# Mutations in a minibinder for a PIN domain-containing protein

Our target came from a PIN domain-containing protein of Alphaproteobacteria: MSAAFFDTNLIVYAADTDCEAPERRDMARSLLLNRDVTVSTQVLMEVYSVLRRKLGYAPQEAADWVHTLRDETVVVPGPEDVISAIDTAHRFDISHWDGLILQAAGKAGLSLVYSEDLNHGQAYGPVTVCNPFIEDFLA

We started from this minibinder of 67 residues: SRPLHQVRRGAKVQGSLAARQISQILERARQDPGISEAETLRRIADAIAEQLREFAKHVEKVLRELQ

This is the structural model for those sequences.
């Protein structure tokens, strides 16, 4: 089972029990269960925030998801990683938050990021993005 | 060993999902007096059964990949 970096929305779809897009929820759950998971401290904080603000999780319920993910591989950026992420964001004309996602995946030695928000199939240096919610992903 | 880690992660995920579904079912029943206690309990039982079926599928998949 190969490792991949999971962007925040993959976790949020997996956690959304009332998801209006059950096909996305089921795909995200399958990936979360069947791949080696890598996230970052940025993703941990974003998951907590989205579960709280958009899905109405109680603080303890949202924190339980963070506790589950802490047992996986968690990338912790330092100051030089932040600088590198800013450079990545300028190079590819993306947000600095997305730059930090890509930088974290690269720091973990991963070539694959699951993300809804970045361009599917695009290489950002050593990292390729896969949006698993595109209809042809499993075909 | 990665296989038992996958099962442990799966158990945590399914437990969190079941707890969330039960909380939501109870909150809806509290807010809507048209939902009977019997229907509330039926919805809870269905949610638990669904999560156990999904967890069993996960464990079977992990087992198949060991063989």
């Amino acid at each position: 089972m190969s490792a991949a970096f999971f962007d925040t929305n993959l976790i949020v779809y997996a956690a959304d029990t009332d998801c209006e897009a059950p096909e996305r929820r089921d795909m995200a759950r399958s990936l979360l269960l069947n791949r080696d998971v890598t996230v970052s401290t940025q993703v941990l904080m974003e998951v907590y925030s989205v579960l709280r603000r958009k899905l109405g999780y109680a603080p303890q319920e949202a924190a339980d998801w963070v506790h589950t993910l802490r047992d996986e591989t968690v990338v912790v950026p330092g100051p030089e990683d932040v600088i590198s992420a800013i450079d990545t964001a300028h190079r590819f004309d993306i947000s600095h938050w997305d730059g930090l996602i890509l930088q974290a995946a690269g720091k973990a030695g991963l070539s694959l990021v699951y993300s809804e928000d970045l361009n599917h199939g695009q290489a950002y240096g050593p990292v390729t993005v896969c949006n698993p919610f595109i209809e042809d992903f499993l075909a | 060993s990665r296989p038992l880690h996958q099962v442990r992660r799966g158990a945590k995920v399914q437990g969190s999902l079941a707890a969330r579904q039960i909380s939501q079912i109870l909150e809806r029943a509290r807010q809507d007096p048209g939902i009977s206690e019997a229907e509330t309990l039926r919805r809870i039982a269905d949610a638990i059964a669904e999560q156990l079926r999904e967890f069993a599928k996960h464990v079977e998949k992990v087992l198949r990949e060991l063989q």

The site on the target had a hydrophobic part, including Ala15, Leu33 and Trp65, and a series of acidic residues: Asp18, Asp36, Glu61, Asp71 and Glu72. The binder laid its first helix along this surface, while its second helix reached target Leu33 and Asn34.

All structures were computed rather than measured, as was every verdict on whether binding rose, fell or held steady. Each mutant was made from the running best and compared with it.

## Gly10Phe

Binder Gly10, in the first helix, only grazed target Leu33. With phenylalanine there, computed binding went down. The ring did rest against Leu33, but binder His58 lost its contact with that leucine, and binder Lys61 went from packing against target Asn34 to hydrogen bonding with it. The added bulk may have crowded the second helix.

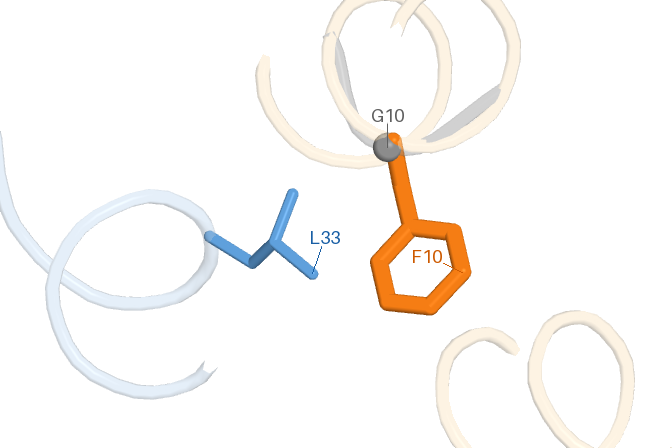
Gly10Phe beside target Leu33, with the old side chain in gray, the new one in orange and the target in blue. Each close-up shows one of several predicted models, with close polar atoms joined by dashes; a bond that most other predictions lack is treated as absent in the text.

## Arg28Ala

At one end of the interface, binder Arg28 formed a salt bridge with target Asp18. Trimming it to alanine was predicted to be harmless, though no improvement, so arginine stayed. Alanine had no lasting contact with the target, which suggests the bridge was worth little, as is common where water competes for the charges.

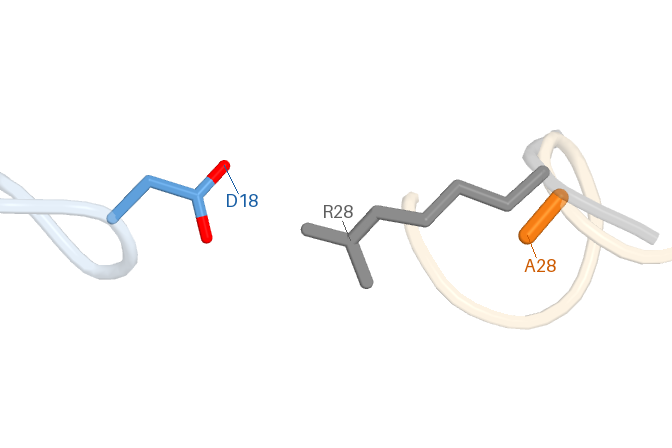
Arg28Ala with target Asp18.

## Gln24Lys

One turn earlier, binder Gln24 hydrogen bonded to target Thr17 and Asp18. Lysine left computed binding about level and was not kept. It traded those bonds for packing and a salt bridge with Asp18, while binder Leu17 came away from target Trp65. The gains and losses may have cancelled.

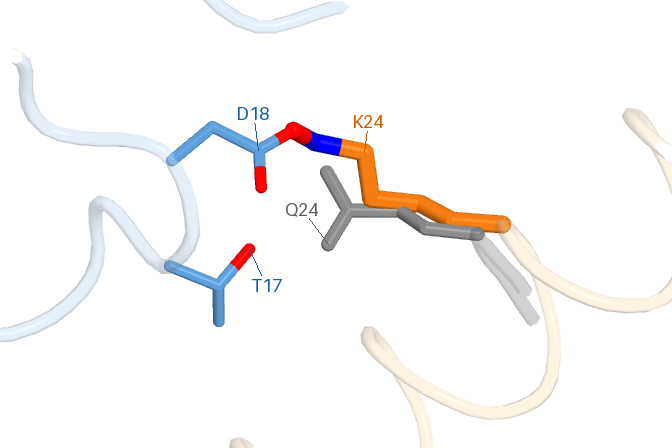
Gln24Lys with target Thr17 and Asp18.

## Arg20Gln

Binder Arg20 lay against target Thr17 and Tyr57, hydrogen bonded to the target backbone at Leu55, and paired its charge with target Glu61. Replacing it with glutamine was predicted to be very damaging. The mutant could not be placed reliably on the target, so we had no contacts to explain the drop.

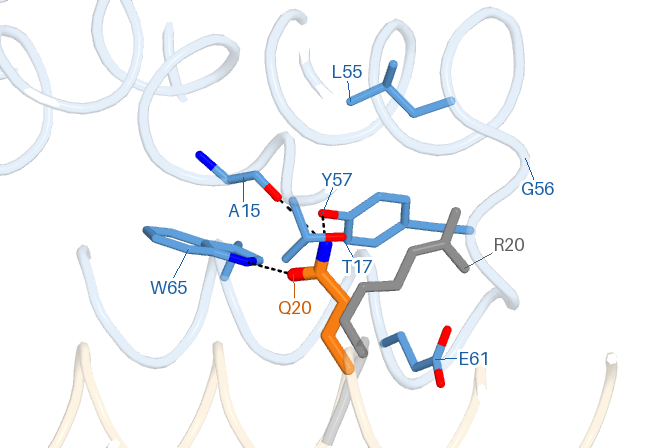
Arg20Gln among target residues including Thr17, Leu55, Tyr57 and Glu61.

## Arg20His

Next, histidine replaced the same arginine among target Thr17, Leu55, Tyr57 and Glu61. This mutant was expected to be a much stronger binder, and it became the running best. Histidine preserved the packing and the backbone hydrogen bond, and met Glu61 with a hydrogen bond in place of the salt bridge. Since the partners were unchanged, the advantage may have come from a compact ring that reached them all with less flexibility to lose on binding.

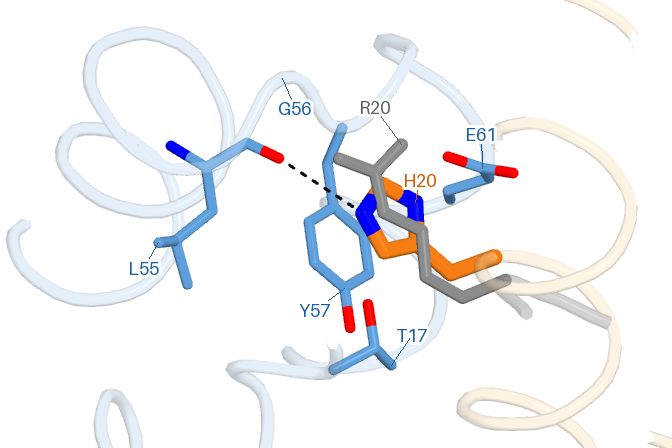
Arg20His with target Thr17, Leu55, Gly56, Tyr57 and Glu61.

## His5Glu

Near the start of the first helix, binder His5 leaned on target Glu72 and hydrogen bonded to it. The predicted effect of glutamate was strongly negative. The new side chain found no stable partner, and packing was also lost between binder Arg9 and target Glu72, and between binder Gln21 and target Thr17. Repulsion from the target's Asp71 and Glu72 probably compounded the loss of histidine's contacts.

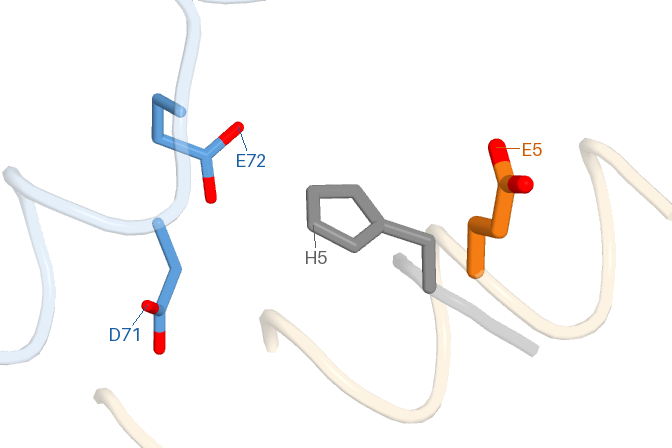
His5Glu with target Asp71 and Glu72.

## Gln6Leu

Next door, binder Gln6 made a hydrogen bond to the backbone of target Leu33. Leucine was predicted to be advantageous and was carried forward. It only brushed target Leu33 and Arg35, but binder Arg9 gained packing against target Val37 while giving up its own bond to the Leu33 backbone. The benefit may have been indirect, through that rearrangement or leucine's preference for helices.

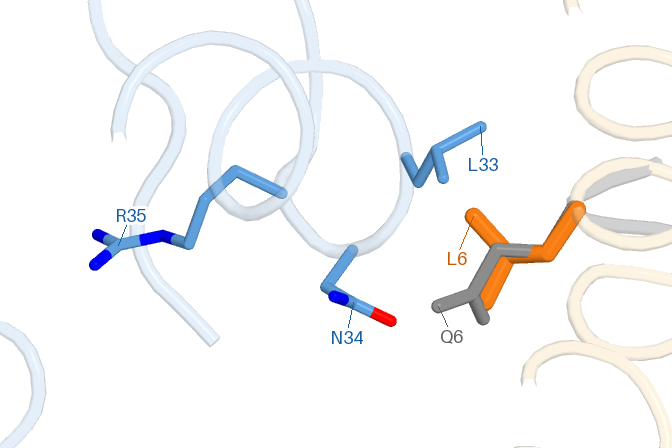
Gln6Leu with target Leu33, Asn34 and Arg35.

## His5Tyr

Binder His5, still hydrogen bonded to target Glu72, was then changed to tyrosine. Computed binding fell sharply, and the modelling gave no trustworthy arrangement of the complex. With no new contacts to inspect, we could only infer that a larger aromatic ring was a poor substitute for histidine's fit beside Glu72.

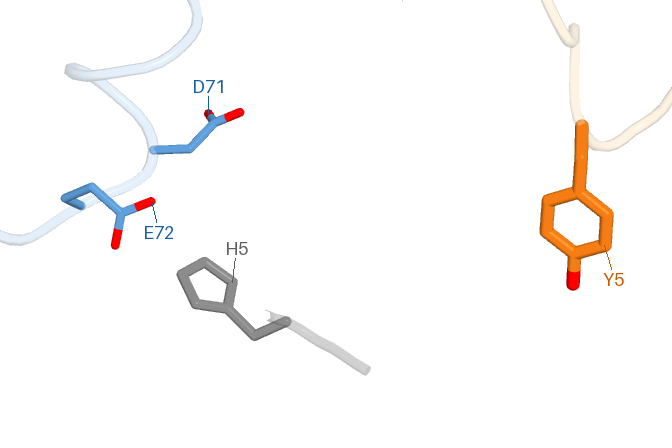
His5Tyr, overlaid on the earlier design's pose, with target Asp71 and Glu72.

## Gln14His

Binder Gln14, midway along the first helix, made only glancing contact with target Leu33. Histidine was predicted to be helpful, and this mutant became the running best. The ring touched Leu33 just as lightly and no other contact changed, so the interface offered no explanation for the gain.

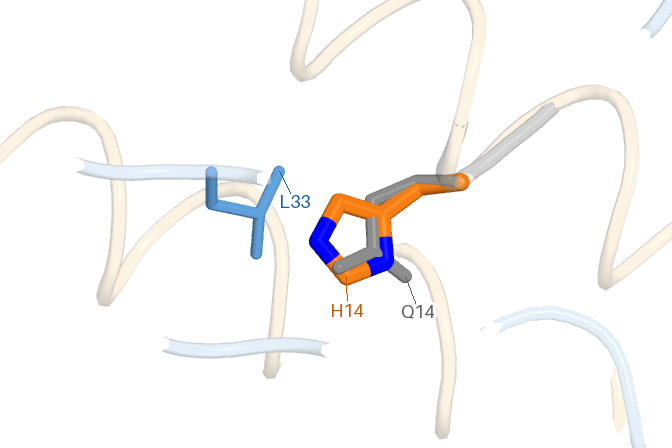
Gln14His with target Leu33.

## Leu17Met

Binder Leu17 nestled against target Ala15, Arg29 and Trp65. The methionine mutant was expected to be a weaker binder. Its side chain kept Arg29 and reached target Thr17, but let go of Ala15 and Trp65. Both amino acids are hydrophobic, so the difference was probably shape, with branched leucine filling this spot better than a slender, flexible chain.

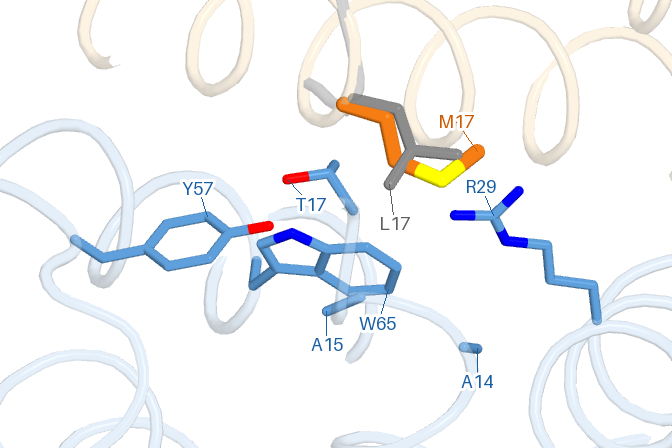
Leu17Met among target residues including Ala15, Thr17, Arg29 and Trp65.

## His20Gln

Binder His20 sat against target Thr17 and Tyr57 and hydrogen bonded to the target's Leu55 backbone and Glu61. With glutamine in its place, the predicted effect was negative. In this background glutamine could be placed, and it retained the packing and the backbone bond. However, both it and binder Ser23 lacked a hydrogen bond to Glu61, and releasing that acid was a likely cost.

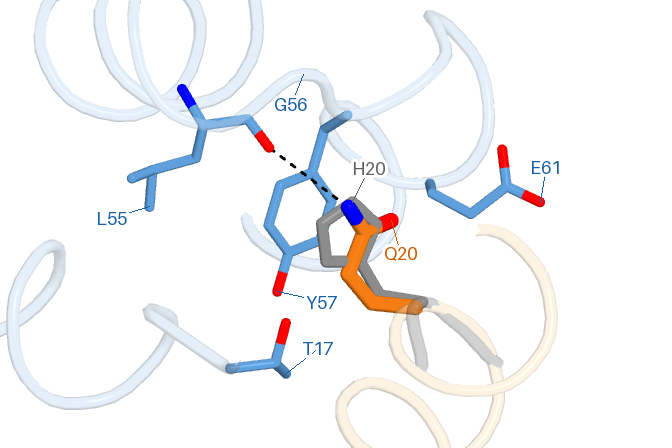
His20Gln with target Thr17, Leu55, Gly56, Tyr57 and Glu61.

## His20Asn

Asparagine then replaced the same histidine, which spanned target Leu55 and Glu61. This mutation was predicted to be very harmful. Asparagine still packed against target Thr17 and Tyr57, and hydrogen bonded to Thr17 and Glu61, but it missed the Leu55 backbone. Binder Gln24 also lost its bond to target Asp18. Holding Glu61 was evidently not enough, and the side chain may have been too short to bridge the site.

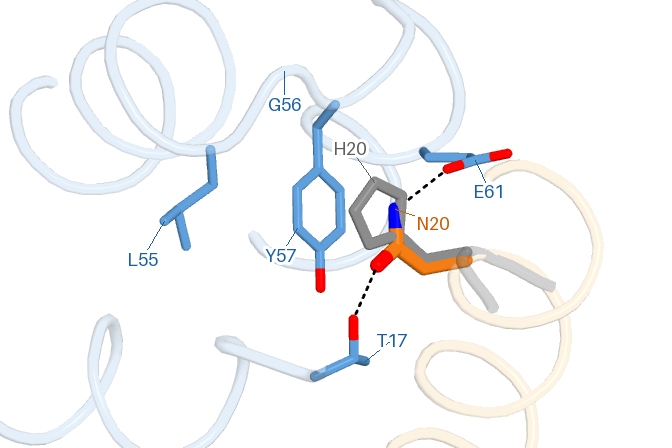
His20Asn with target Thr17, Leu55, Gly56, Tyr57 and Glu61.

## His58Gln

Over on the second helix, binder His58 rested on target Leu33. The glutamine mutant was expected to be a far weaker binder. Its position on the target was too uncertain for us to read contacts. The flat ring may have helped cover Leu33 or brace the helices, but that remained a guess.

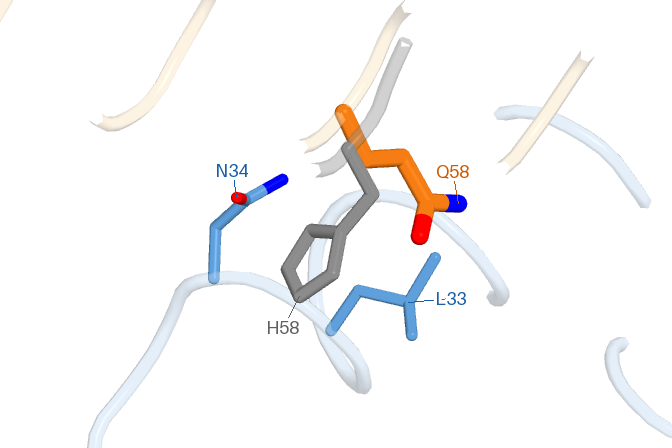
His58Gln, overlaid on the earlier design's pose, with target Leu33 and Asn34.

## Pro3Ala

Binder Pro3, at the tip of the first helix, had no persistent contact with the target. Alanine was predicted to be tolerated, without a gain, so proline remained. Alanine stayed clear of the target too, and either residue can sit comfortably in a helix's first turn, which probably explains the indifference.

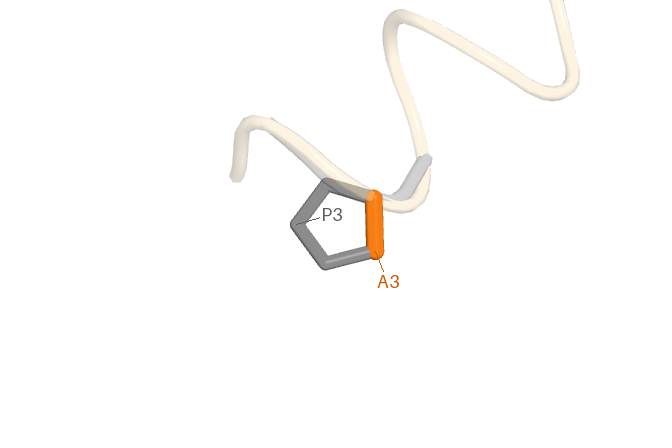
Pro3Ala, with no target residue near enough to be drawn.

## Gln21Thr

Binder Gln21 lay against target Thr17. On mutation to threonine, the predicted effect was neutral, and the running best stood. The shorter side chain scarcely reached Thr17, suggesting that this packing added little while binder His20 and Gln24 still engaged the same residue.

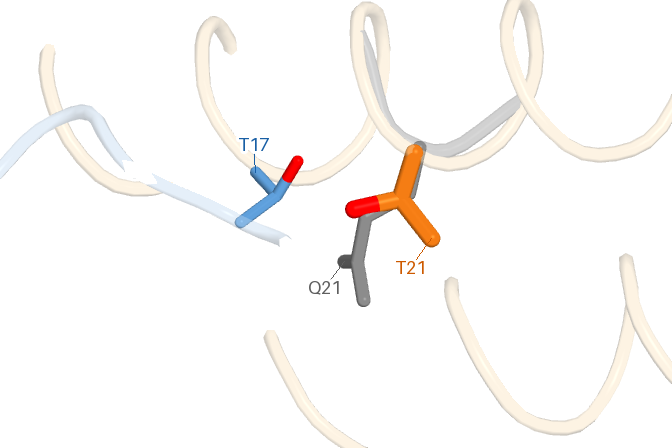
Gln21Thr with target Thr17.

## Lys12Ala

Binder Lys12 packed against target Thr68 and formed a salt bridge with target Asp71. With alanine, computed binding hardly moved, and the mutation was not adopted. The methyl group still met Thr68, so the part of lysine nearest the backbone may have been sufficient, with the charge pair contributing little.

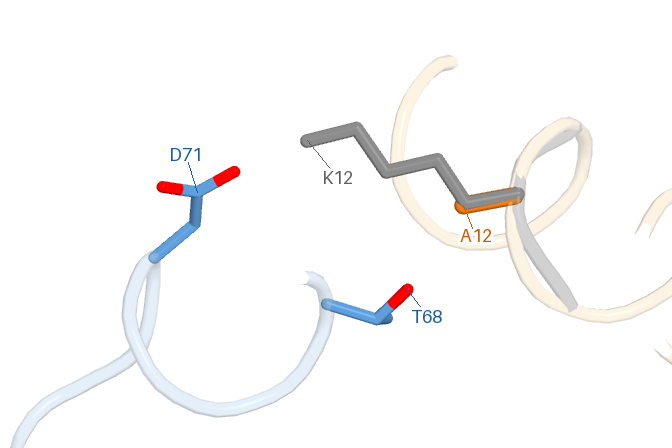
Lys12Ala with target Thr68 and Asp71.

## Gln24Tyr

We returned to binder Gln24 and its hydrogen bonds with target Thr17 and Asp18. Tyrosine here was predicted to be damaging. It made neither bond and merely skimmed Asp18, which also lost its salt bridge to binder Arg28. Lysine had offered that acid a charge in exchange, whereas the bulky ring seemingly deprived it of polar partners.

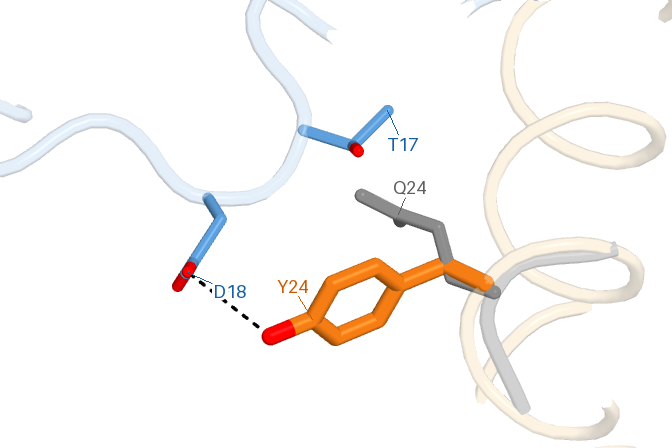
Gln24Tyr with target Thr17 and Asp18.

## His20Trp

Tryptophan took the place of binder His20, with its packing against target Thr17 and Tyr57 and its hydrogen bonds to target Leu55 and Glu61. Computed binding went down steeply. The larger ring spread over target Thr17, Gly56, Tyr57 and Glu61 but made neither hydrogen bond, and binder Ser16 lost its packing against target Trp65. Broader contact apparently could not replace well-aligned polar bonds.

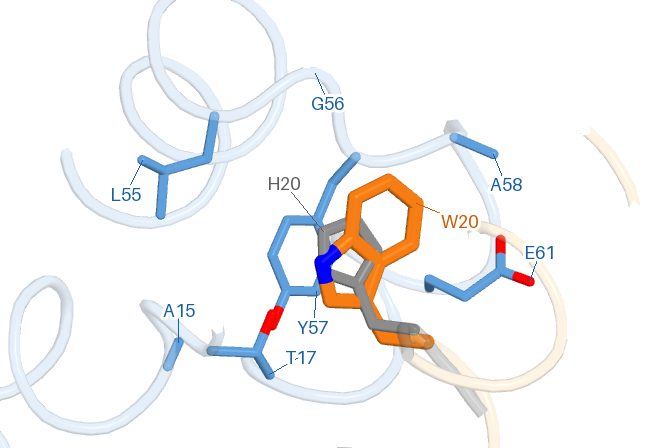
His20Trp among target residues including Thr17, Gly56, Tyr57 and Glu61.

## Gln6Leu, Gln14His and Arg20His together

The best design overall carried these three mutations and was expected to be a much stronger binder than the start, with a confidently modelled interface.

Its sequence was: SRPLHLVRRGAKVHGSLAAHQISQILERARQDPGISEAETLRRIADAIAEQLREFAKHVEKVLRELQ

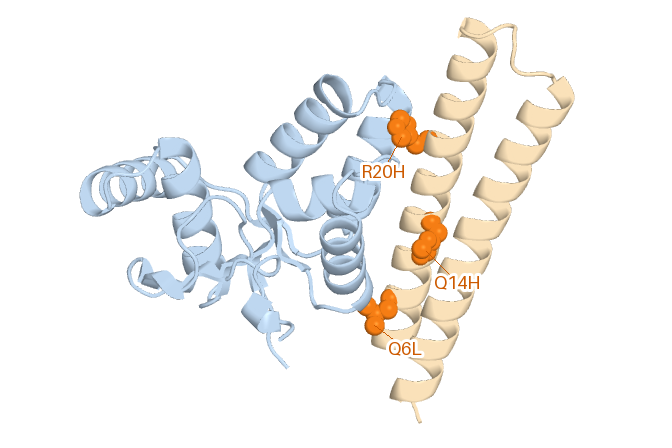
The final complex, with the target in pale blue, the binder in pale orange and the side chains of Gln6Leu, Gln14His and Arg20His as orange spheres.

So what did this target want from a binder? Above all, the predictions favored histidine at binder position 20, packed against target Thr17 and Tyr57 while linking the target's Leu55 backbone to Glu61. Arginine, glutamine, asparagine and tryptophan all fell short. They also favored keeping binder His5 beside target Glu72, binder His58 on target Leu33, and a branched leucine at binder position 17 against target Ala15 and Trp65.

At binder position 24, they favored a flexible polar partner for target Asp18, either glutamine or lysine. Binder Leu6 and His14 were predicted to help despite little direct contact. Binder Arg9 and Val13 were well engaged but never mutated, so their importance was untested. The salt bridges from binder Lys12 and Arg28 were individually dispensable, and binder positions 3 and 21 accepted the small residues tried.

The predictions argued against an acid facing target Glu72, and against large aromatic rings at binder positions 5, 10, 20 and 24. On this surface, they favored side chains sized to preserve the hydrogen bonds and packing around them.